The target is phosphoglycerate mutase (2,3-diphosphoglycerate-dependent) from Cyanophyceae.

Target sequence: MDVDLTSFGRLQASRAGVDLKKKGTKFDAVYVSHMRRARQTCEIALAESQALKSPDIPVQIDHRISEKSFGIFAGRNLNLLRLALGYEGFEEMLHSHNEAPPAGEKIAQVYARAARFYEDKVVPHLKRGETVLVVCHQYVLEPLALYSILVRSRIP

Starting minibinder sequence: DEDEEEVKEFKKIVKKYANSSLGFFLAFLLFIFKAFLKIEKENKKKGGGPVELVIVFSSSDKEAIKDVEEFLKKYKKIHLKVIFIV

A model of the two together, with the target as the first chain:
């Protein structure tokens, strides 16, 4: 469900903007999920911080960091699954075969899109010594983190 | 040594909160942290300046948030910043 930020969420976004302004952070690039809460957070924080290096820097929506549900893990607590398999055992299972059950393929697909976003949009800026802002919410990041840790730590 | 000392310390936080609602996000943050350190080192080799990545993330797990914020504060020279919004 694509919902608005709560009143408390708006205050937190404003506080984040104040903190960025205090630090003097200036962004060369800004990426945000298309979800309403992420766009509202981004708008509030940028307005409060005045943290764009130039007014010409666009806020770019990228759908690859949007919320997705996934198969076998939908409705499941991945922490309970990690407990059952052990962190190291779960990592080795995916590393050893690089092919997962059908539900794991869904996670890998979602992660691949998010990883491509990171590789395509974020990494080039970082390699140029530039500063990037990424705004998203919890559910978009979960598949990305799982796939990234297991693949990147085992593949050069 | 495959992991930097900072990465080993962050892995302890990930393990501590593996069963929490933030466990998956903390695993993602570990990946970002590892990748960021690698990029920062490569940029220093080329004479480049520091890099900065700011992630704004929504969560209500106050205990895990506190531990992550304390970790990032301890390693101030690392320019990865995470801002938690409830």
């Amino acid at each position: 469900m694509d919902v608005d930020l709560t009143s408390f969420g708006r205050l937190q976004a404003s506080r984040a903007g104040v903190d960025l302004k205090k630090k003097g952070t200036k962004f060369d690039a800004v990426y945000v999920s298309h979800m309403r809460r992420a766009r509202q957070t981004c708008e509030i924080a940028l307005a409060e911080s005045q943290a764009l290096k130039s007014p010409d820097i666009p806020v770019q929506i990228d759908h690859r960091i949007s919320e997705k549900s996934f198969g076998i893990f939908a409705g499941r607590n991945l922490n309970l699954l990690r407990l059952a398999l052990g962190y190291e055992g779960f990592e080795e299972m995916l590393h050893s075969h690089n092919e997962a059950p059908p539900a794991g393929e869904k996670i890998a697909q979602v992660y691949a899109r998010a990883a491509r976003f990171y590789e395509d949009k974020v990494v080039p800026h970082l390699k140029r010594g530039e500063t990037v802002l990424v705004v998203c919410h919890q559910y978009v990041l979960e598949p990305l983190a799982l796939y990234s840790i297991l693949v990147r730590s085992r593949i050069p | 040594d495959e992991d930097e000392e900072e990465v080993k310390e962050f892995k302890k936080i990930v393990k501590k909160y593996a069963n929490s609602s933030l466990g998956f996000f903390l695993a993602f943050l570990l990946f970002i942290f590892k990748a960021f350190l690698k990029i920062e080192k490569e940029n220093k080799k080329k004479g480049g300046g520091p890099v900065e990545l700011v992630i704004v993330f929504s969560s209500s797990d106050k205990e895990a948030i506190k531990d992550v914020e304390e970790f990032l504060k301890k390693y101030k020279k690392i320019h990865l910043k995470v801002i938690f919004i409830v």

All structures and effects of mutations described here are computed predictions, not measurements.

The first step is Glu52→Tyr, in the binder's first strand. Glu52 rests against target Thr131 and pairs its backbone with target Val132. Carrying this mutation, the binder is predicted to bind worse than the parent sequence, which is kept. No reliable binding pose emerges. Tyrosine has the same backbone groups as glutamate, so the side chain's bulk or lost charge may be responsible.

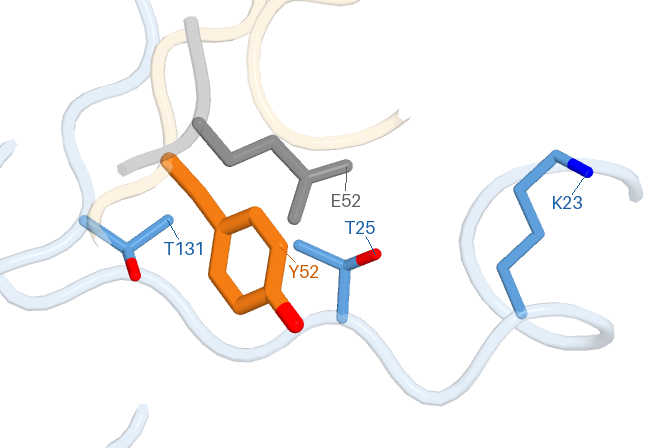
Glu52→Tyr, with the old side chain gray, the new one orange, and target Lys23, Thr25 and Thr131 blue. Here and below, any dashes link polar atoms that lie close in one sampled model; the discussion ignores those that don't recur across predictions.

The next step combines Val51→Leu, Glu52→Val and Ser59→Glu. In the binder, loop residue Val51 touches target Leu126 and Gly129, Glu52 pairs with the target strand, and Ser59 grazes target Gln138. The predicted effect on target engagement is a reduction, so the parent sequence stays. The variant cannot be placed with confidence. Replacing Glu52 is again a suspect, but the three effects cannot be separated.

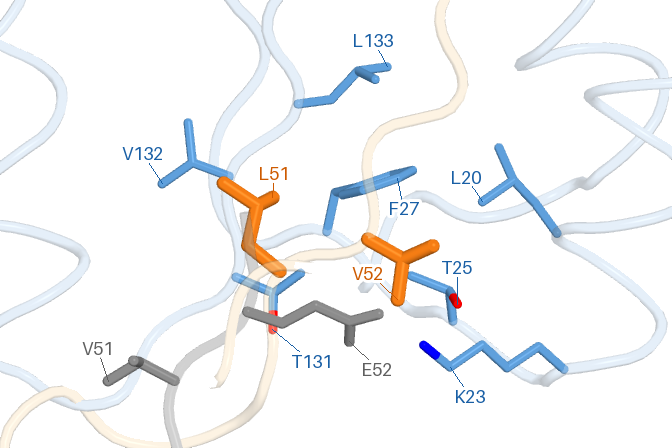
Glu52→Val and Val51→Leu, with target Lys23, Phe27, Thr131 and Val132.

Ala27→Leu and Phe31→Arg alter the binder's second helix. Ala27 brushes target Ala145, while Phe31 lies against target Tyr118, Ser148 and Arg152. As a result of these mutations, predicted affinity falls, and both are dropped. The pose is uncertain, although trading an aromatic ring for a positive charge near target Arg152 is a plausible cost.

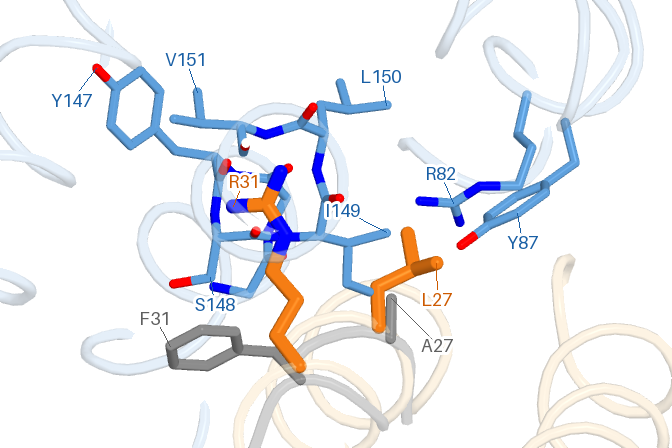
Phe31→Arg and Ala27→Leu, with target Ala145, Ser148 and Val151.

In the same helix come Gly23→Leu and Ala35→Ser. Gly23 has no lasting partner, and Ala35 only just reaches target Tyr118. The verdict is greatly improved predicted binding, and this variant becomes the parent sequence. Leu23 meets target Val151, and Ser35 packs against and hydrogen-bonds to Tyr118. The binder also shifts: its Leu53 reaches target Val122, and its Ser58 makes backbone hydrogen bonds with target Cys136 and Gln138. Replacing glycine may steady the helix while the new hydroxyl anchors it, but neither mutation is tested alone.

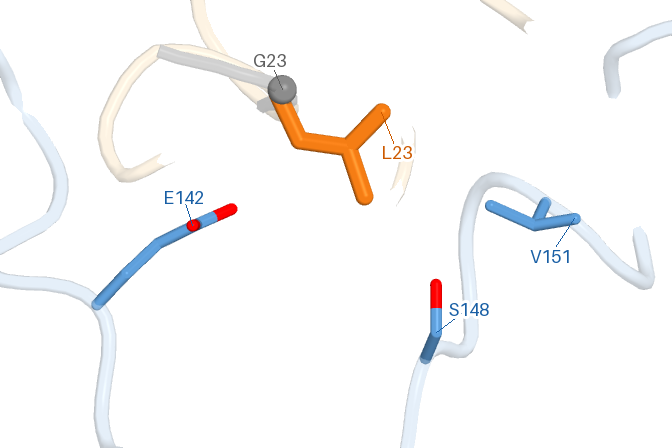
Gly23→Leu, with target Glu142, Ser148 and Val151.

Now consider Lys15→Asn, Glu52→Arg and Leu53→Glu. Lys15, in the binder's first helix, skims target Ile155 and Pro156. Glu52 still lies on target Thr131, and Leu53 contacts target Val122 and Val132. Here the call is that predicted binding is sharply down, and the parent sequence stands. There is no dependable pose to inspect, but a carboxylate between two valines would probably give up water without gaining a polar partner.

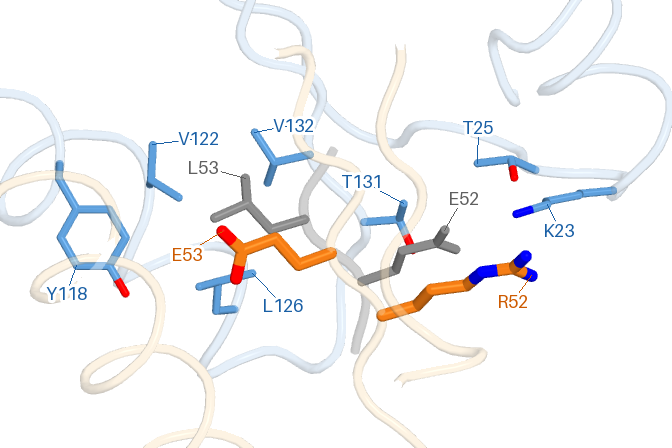
Glu52→Arg and Leu53→Glu, with target Val122, Thr131 and Val132.

The following step joins Ala18→Pro, Phe28→Ser and Glu52→Asp. Binder Ala18 sits in a loop without a steady contact, Phe28 now presses on target Ala114 and Tyr118, and Glu52 pairs with target Val132. Evaluated for predicted binding, the set is strongly unfavorable and is discarded. No convincing pose is found. Losing the large ring at position 28 could leave a hydrophobic gap, though the proline or the shorter acid may also contribute.

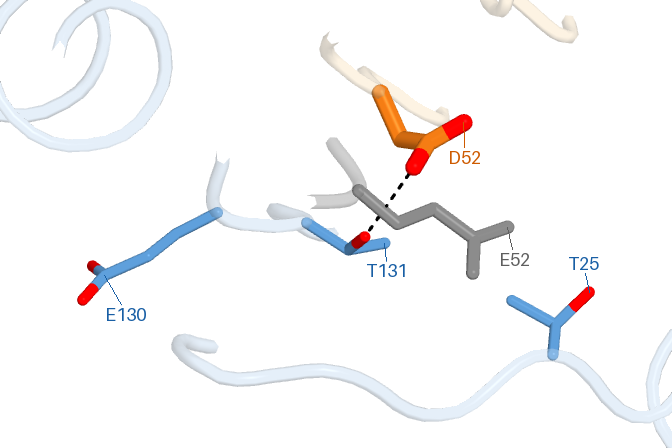
Glu52→Asp, with target Thr25, Glu130 and Thr131.

Ile32→Arg and Asn43→Asp both introduce charge into the binder's second helix. Ile32 leans on target Tyr118, and Asn43 hydrogen-bonds to the backbone of target Leu126. Carrying both, the binder is expected to bind far worse than the parent sequence, so neither is kept. With the pose unresolved, chemistry offers two guesses: arginine suits a hydrophobic contact poorly, and aspartate cannot donate a hydrogen bond as asparagine's amide can.

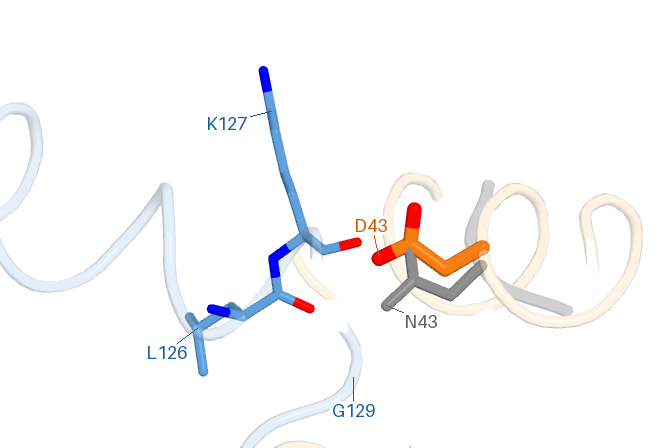
Asn43→Asp, with target Leu126, Lys127 and Gly129.

Val51→Gly removes a side chain that rests on target Gly129, just before the binder's first strand. The modelled effect on target engagement is an improvement, and Gly51 enters the parent sequence. Glycine makes only glancing contact with target Leu126, Gly129 and Glu130. The pose adjusts, however, and binder Glu52 gains a backbone hydrogen bond with Glu130, while binder Ile83 leaves target Leu20. A more flexible loop probably lets the strand pairing extend.

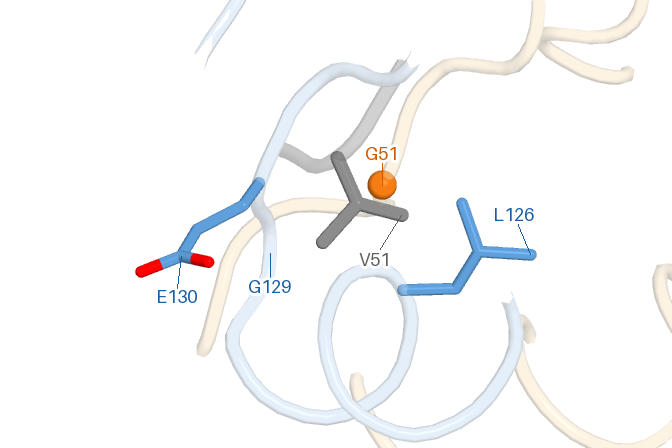
Val51→Gly, with target Leu126, Gly129 and Glu130.

Next are Ser21→Pro and Val56→Ile. Ser21, in a binder loop, hydrogen-bonds to target Gln138. Val56, in the first strand, touches target Val135 and pairs with target Val134 and Cys136. As a result of the two mutations, predicted affinity is gained, and both are carried forward. Pro21 bonds to Gln138 through its backbone, Ile56 keeps valine's contacts and adds target Leu133, and binder Ile83 regains target Leu20. Fuller packing, a stiffer loop or both could explain the gain.

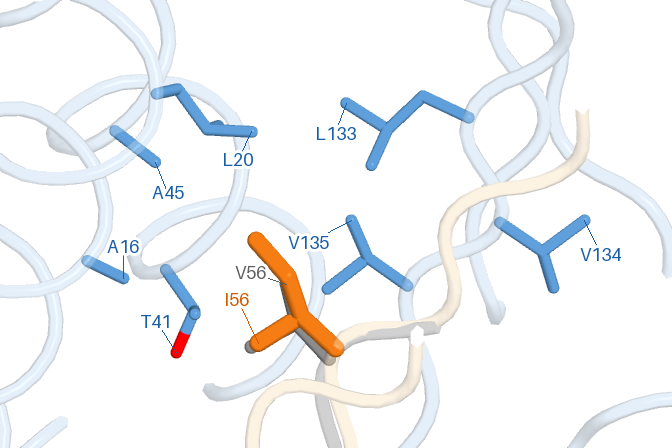
Val56→Ile, with target Leu20, Leu133, Val134 and Val135.

Leu22→Met, Leu53→Arg and Lys81→Val arrive together. Binder Leu22 lightly touches target Ile72 and Gln138, and Leu53 sits on target Val122 and Val132. Lys81, in the second strand, forms a salt bridge with target Asp19 near target Lys23. The verdict is greatly reduced predicted binding, leaving the parent sequence unchanged. The binder adopts a different pose, in which Met22 and Arg53 have no stable contacts and Val81 pairs with target Val132 and Val134, formerly the partners of binder Val54. As with glutamate earlier, a charge at position 53 may disrupt the hydrophobic fit.

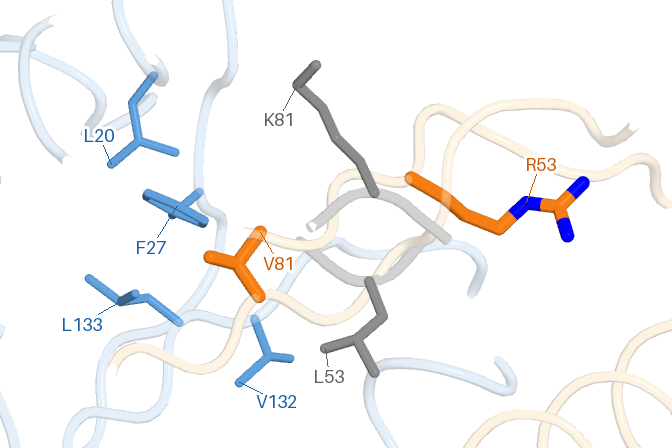
Lys81→Val and Leu53→Arg, with target Leu20, Phe27, Val132 and Leu133.

Another step pairs Phe25→Tyr with Gly51→Val. Phe25, in the binder's second helix, contacts target Phe70, while Gly51 skirts the target loop around Gly129. The call is that computed binding is far down, and the pair is rejected. Tyr25 adds hydrogen bonds to the backbone of target His137 and Gln138, and Val51 packs against target Leu126 and Gly129. Yet the pose moves, so binder Glu52 loses its bond to target Glu130, and binder Phe57 loses target Phe70 and His137. Valine probably undoes the benefit of glycine, and the new hydroxyl may displace Phe57.

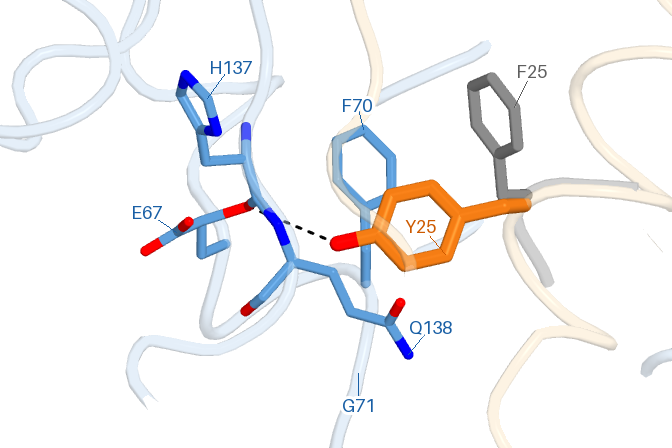
Phe25→Tyr, with target Phe70, His137 and Gln138.

Now take Phe28→Trp, Gly49→Gln and Lys81→Arg. Binder Phe28 lies against target Phe70, Ala114 and Tyr118, loop residue Gly49 grazes target Gly129, and Lys81 has its salt bridge to target Asp19. Evaluated for predicted binding, the combination is favorable and becomes the parent sequence. Trp28 contacts target Ile65, Phe70, Ala114 and Phe117 and hydrogen-bonds to the Ala114 backbone. Gln49 stays marginal, while Arg81 trades the salt bridge for a hydrogen bond to target Thr25. Elsewhere, binder Phe24 reaches target Ser69 and binder Lys46 bonds to target Lys127, though binder Ser58 loses a bond to target His137. The larger ring with its NH donor is a plausible cause, but its effect is not isolated.

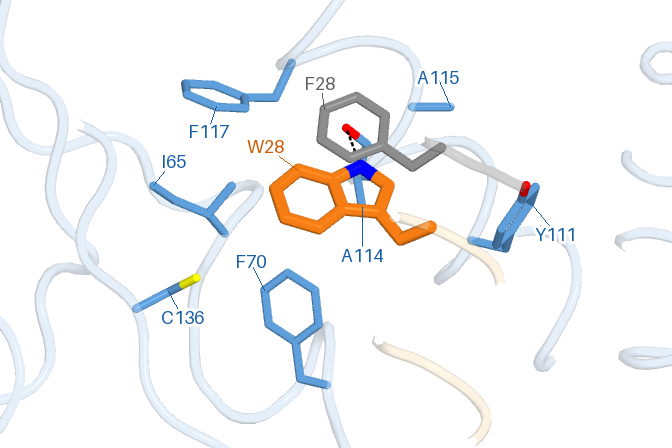
Phe28→Trp, with target Ile65, Phe70, Ala114 and Phe117.

Phe24→Val shrinks a binder helix residue that touches target Ser69, Phe70, Ile107, Val110 and Tyr111. Carrying it, the binder is predicted to bind much like the parent sequence, which is retained. Val24 keeps only Tyr111, and binder Pro21 and Lys46 lose their hydrogen bonds to the target. Binder Ala27 and Phe31 settle onto Tyr111, which may compensate.

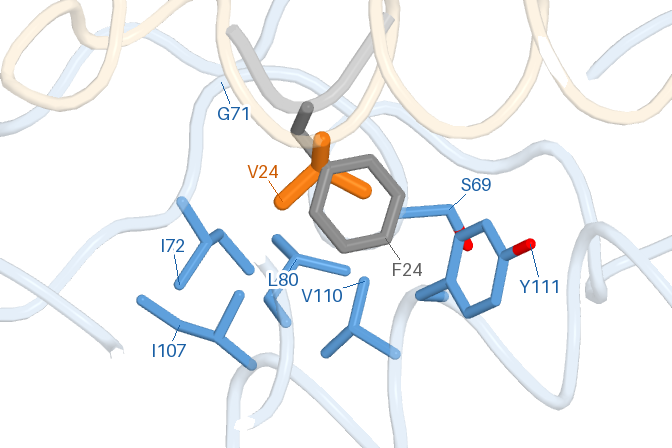
Phe24→Val, with target Ser69, Ile107, Val110 and Tyr111.

Leu30→Met changes a position in the same helix that has no persistent target contact. Predicted target engagement is comparable to that of the parent sequence, and leucine stays. Methionine finds no partner either, which probably explains the tolerance, although binder Lys46 loses its bond to target Lys127.

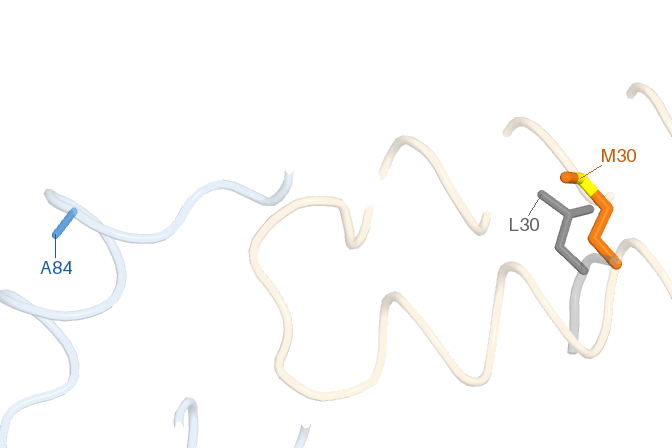
Leu30→Met, with target Ala84.

Lys46→Tyr and Gln49→Asn affect the end of that helix and the loop beyond. Lys46 bonds to the backbone of target Lys127, and Gln49 brushes target Gly129. As a result of these mutations, predicted affinity is neither clearly gained nor lost, and they are not adopted. Tyr46 makes no steady contact, and Asn49 remains peripheral. A new backbone bond from binder Gly51 to target Leu126 may offset losses that include binder Asn43's bond to the same residue.

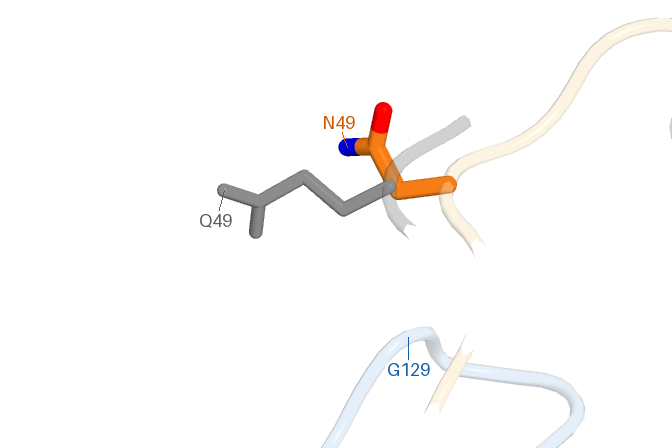
Gln49→Asn, with target Gly129.

The best design carries Ser21→Pro, Gly23→Leu, Phe28→Trp, Ala35→Ser, Gly49→Gln, Val51→Gly, Val56→Ile and Lys81→Arg. It is predicted to bind far better than the start, with a confidently modelled interface.

Final sequence: DEDEEEVKEFKKIVKKYANSPLLFFLAWLLFIFKSFLKIEKENKKKGGQPGELVIIFSSSDKEAIKDVEEFLKKYKKIHLRVIFIV

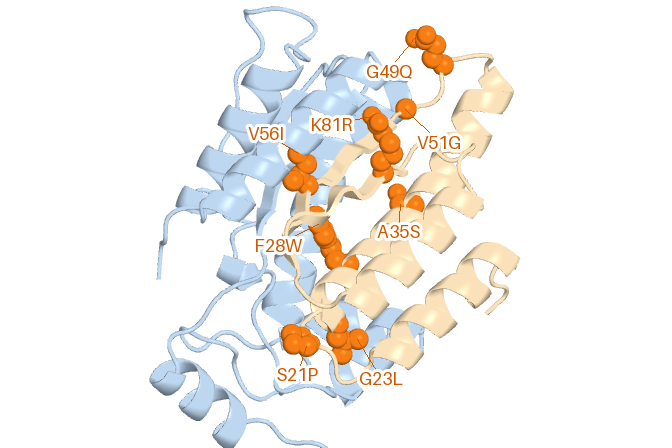
The whole final complex, with the target pale blue, the binder pale orange and the side chains that differ from the start as orange spheres.

The predictions favor a binder whose strand pairs with target Glu130 through Cys136, using hydrophobic side chains at binder positions 53, 54, 56 and 57, glutamate at 52 and a flexible glycine at 51. On the second strand, binder Ile83 and Ile85 cover the target helix from Gln12 to Leu20.

Along the binder's second helix, they favor aromatic rings at 25, 28 and 31, with tryptophan at 28 reaching target Phe70 and Phe117. Binder Ile32 and a small, polar Ser35 meet target Tyr118, while binder Ile39 and the amide of Asn43 hold target Leu126. Leu23 and Pro21 belong to favored binder combinations, though their separate contributions are unknown, and positions 24, 30, 46 and 49 tolerate the substitutions tried.

The predictions disfavor tyrosine at binder position 52. On the weaker evidence of combined mutations, they also argue against other replacements there, charges at 31, 32, 43 or 53, serine at 28, tyrosine at 25 and bulkier side chains at 51.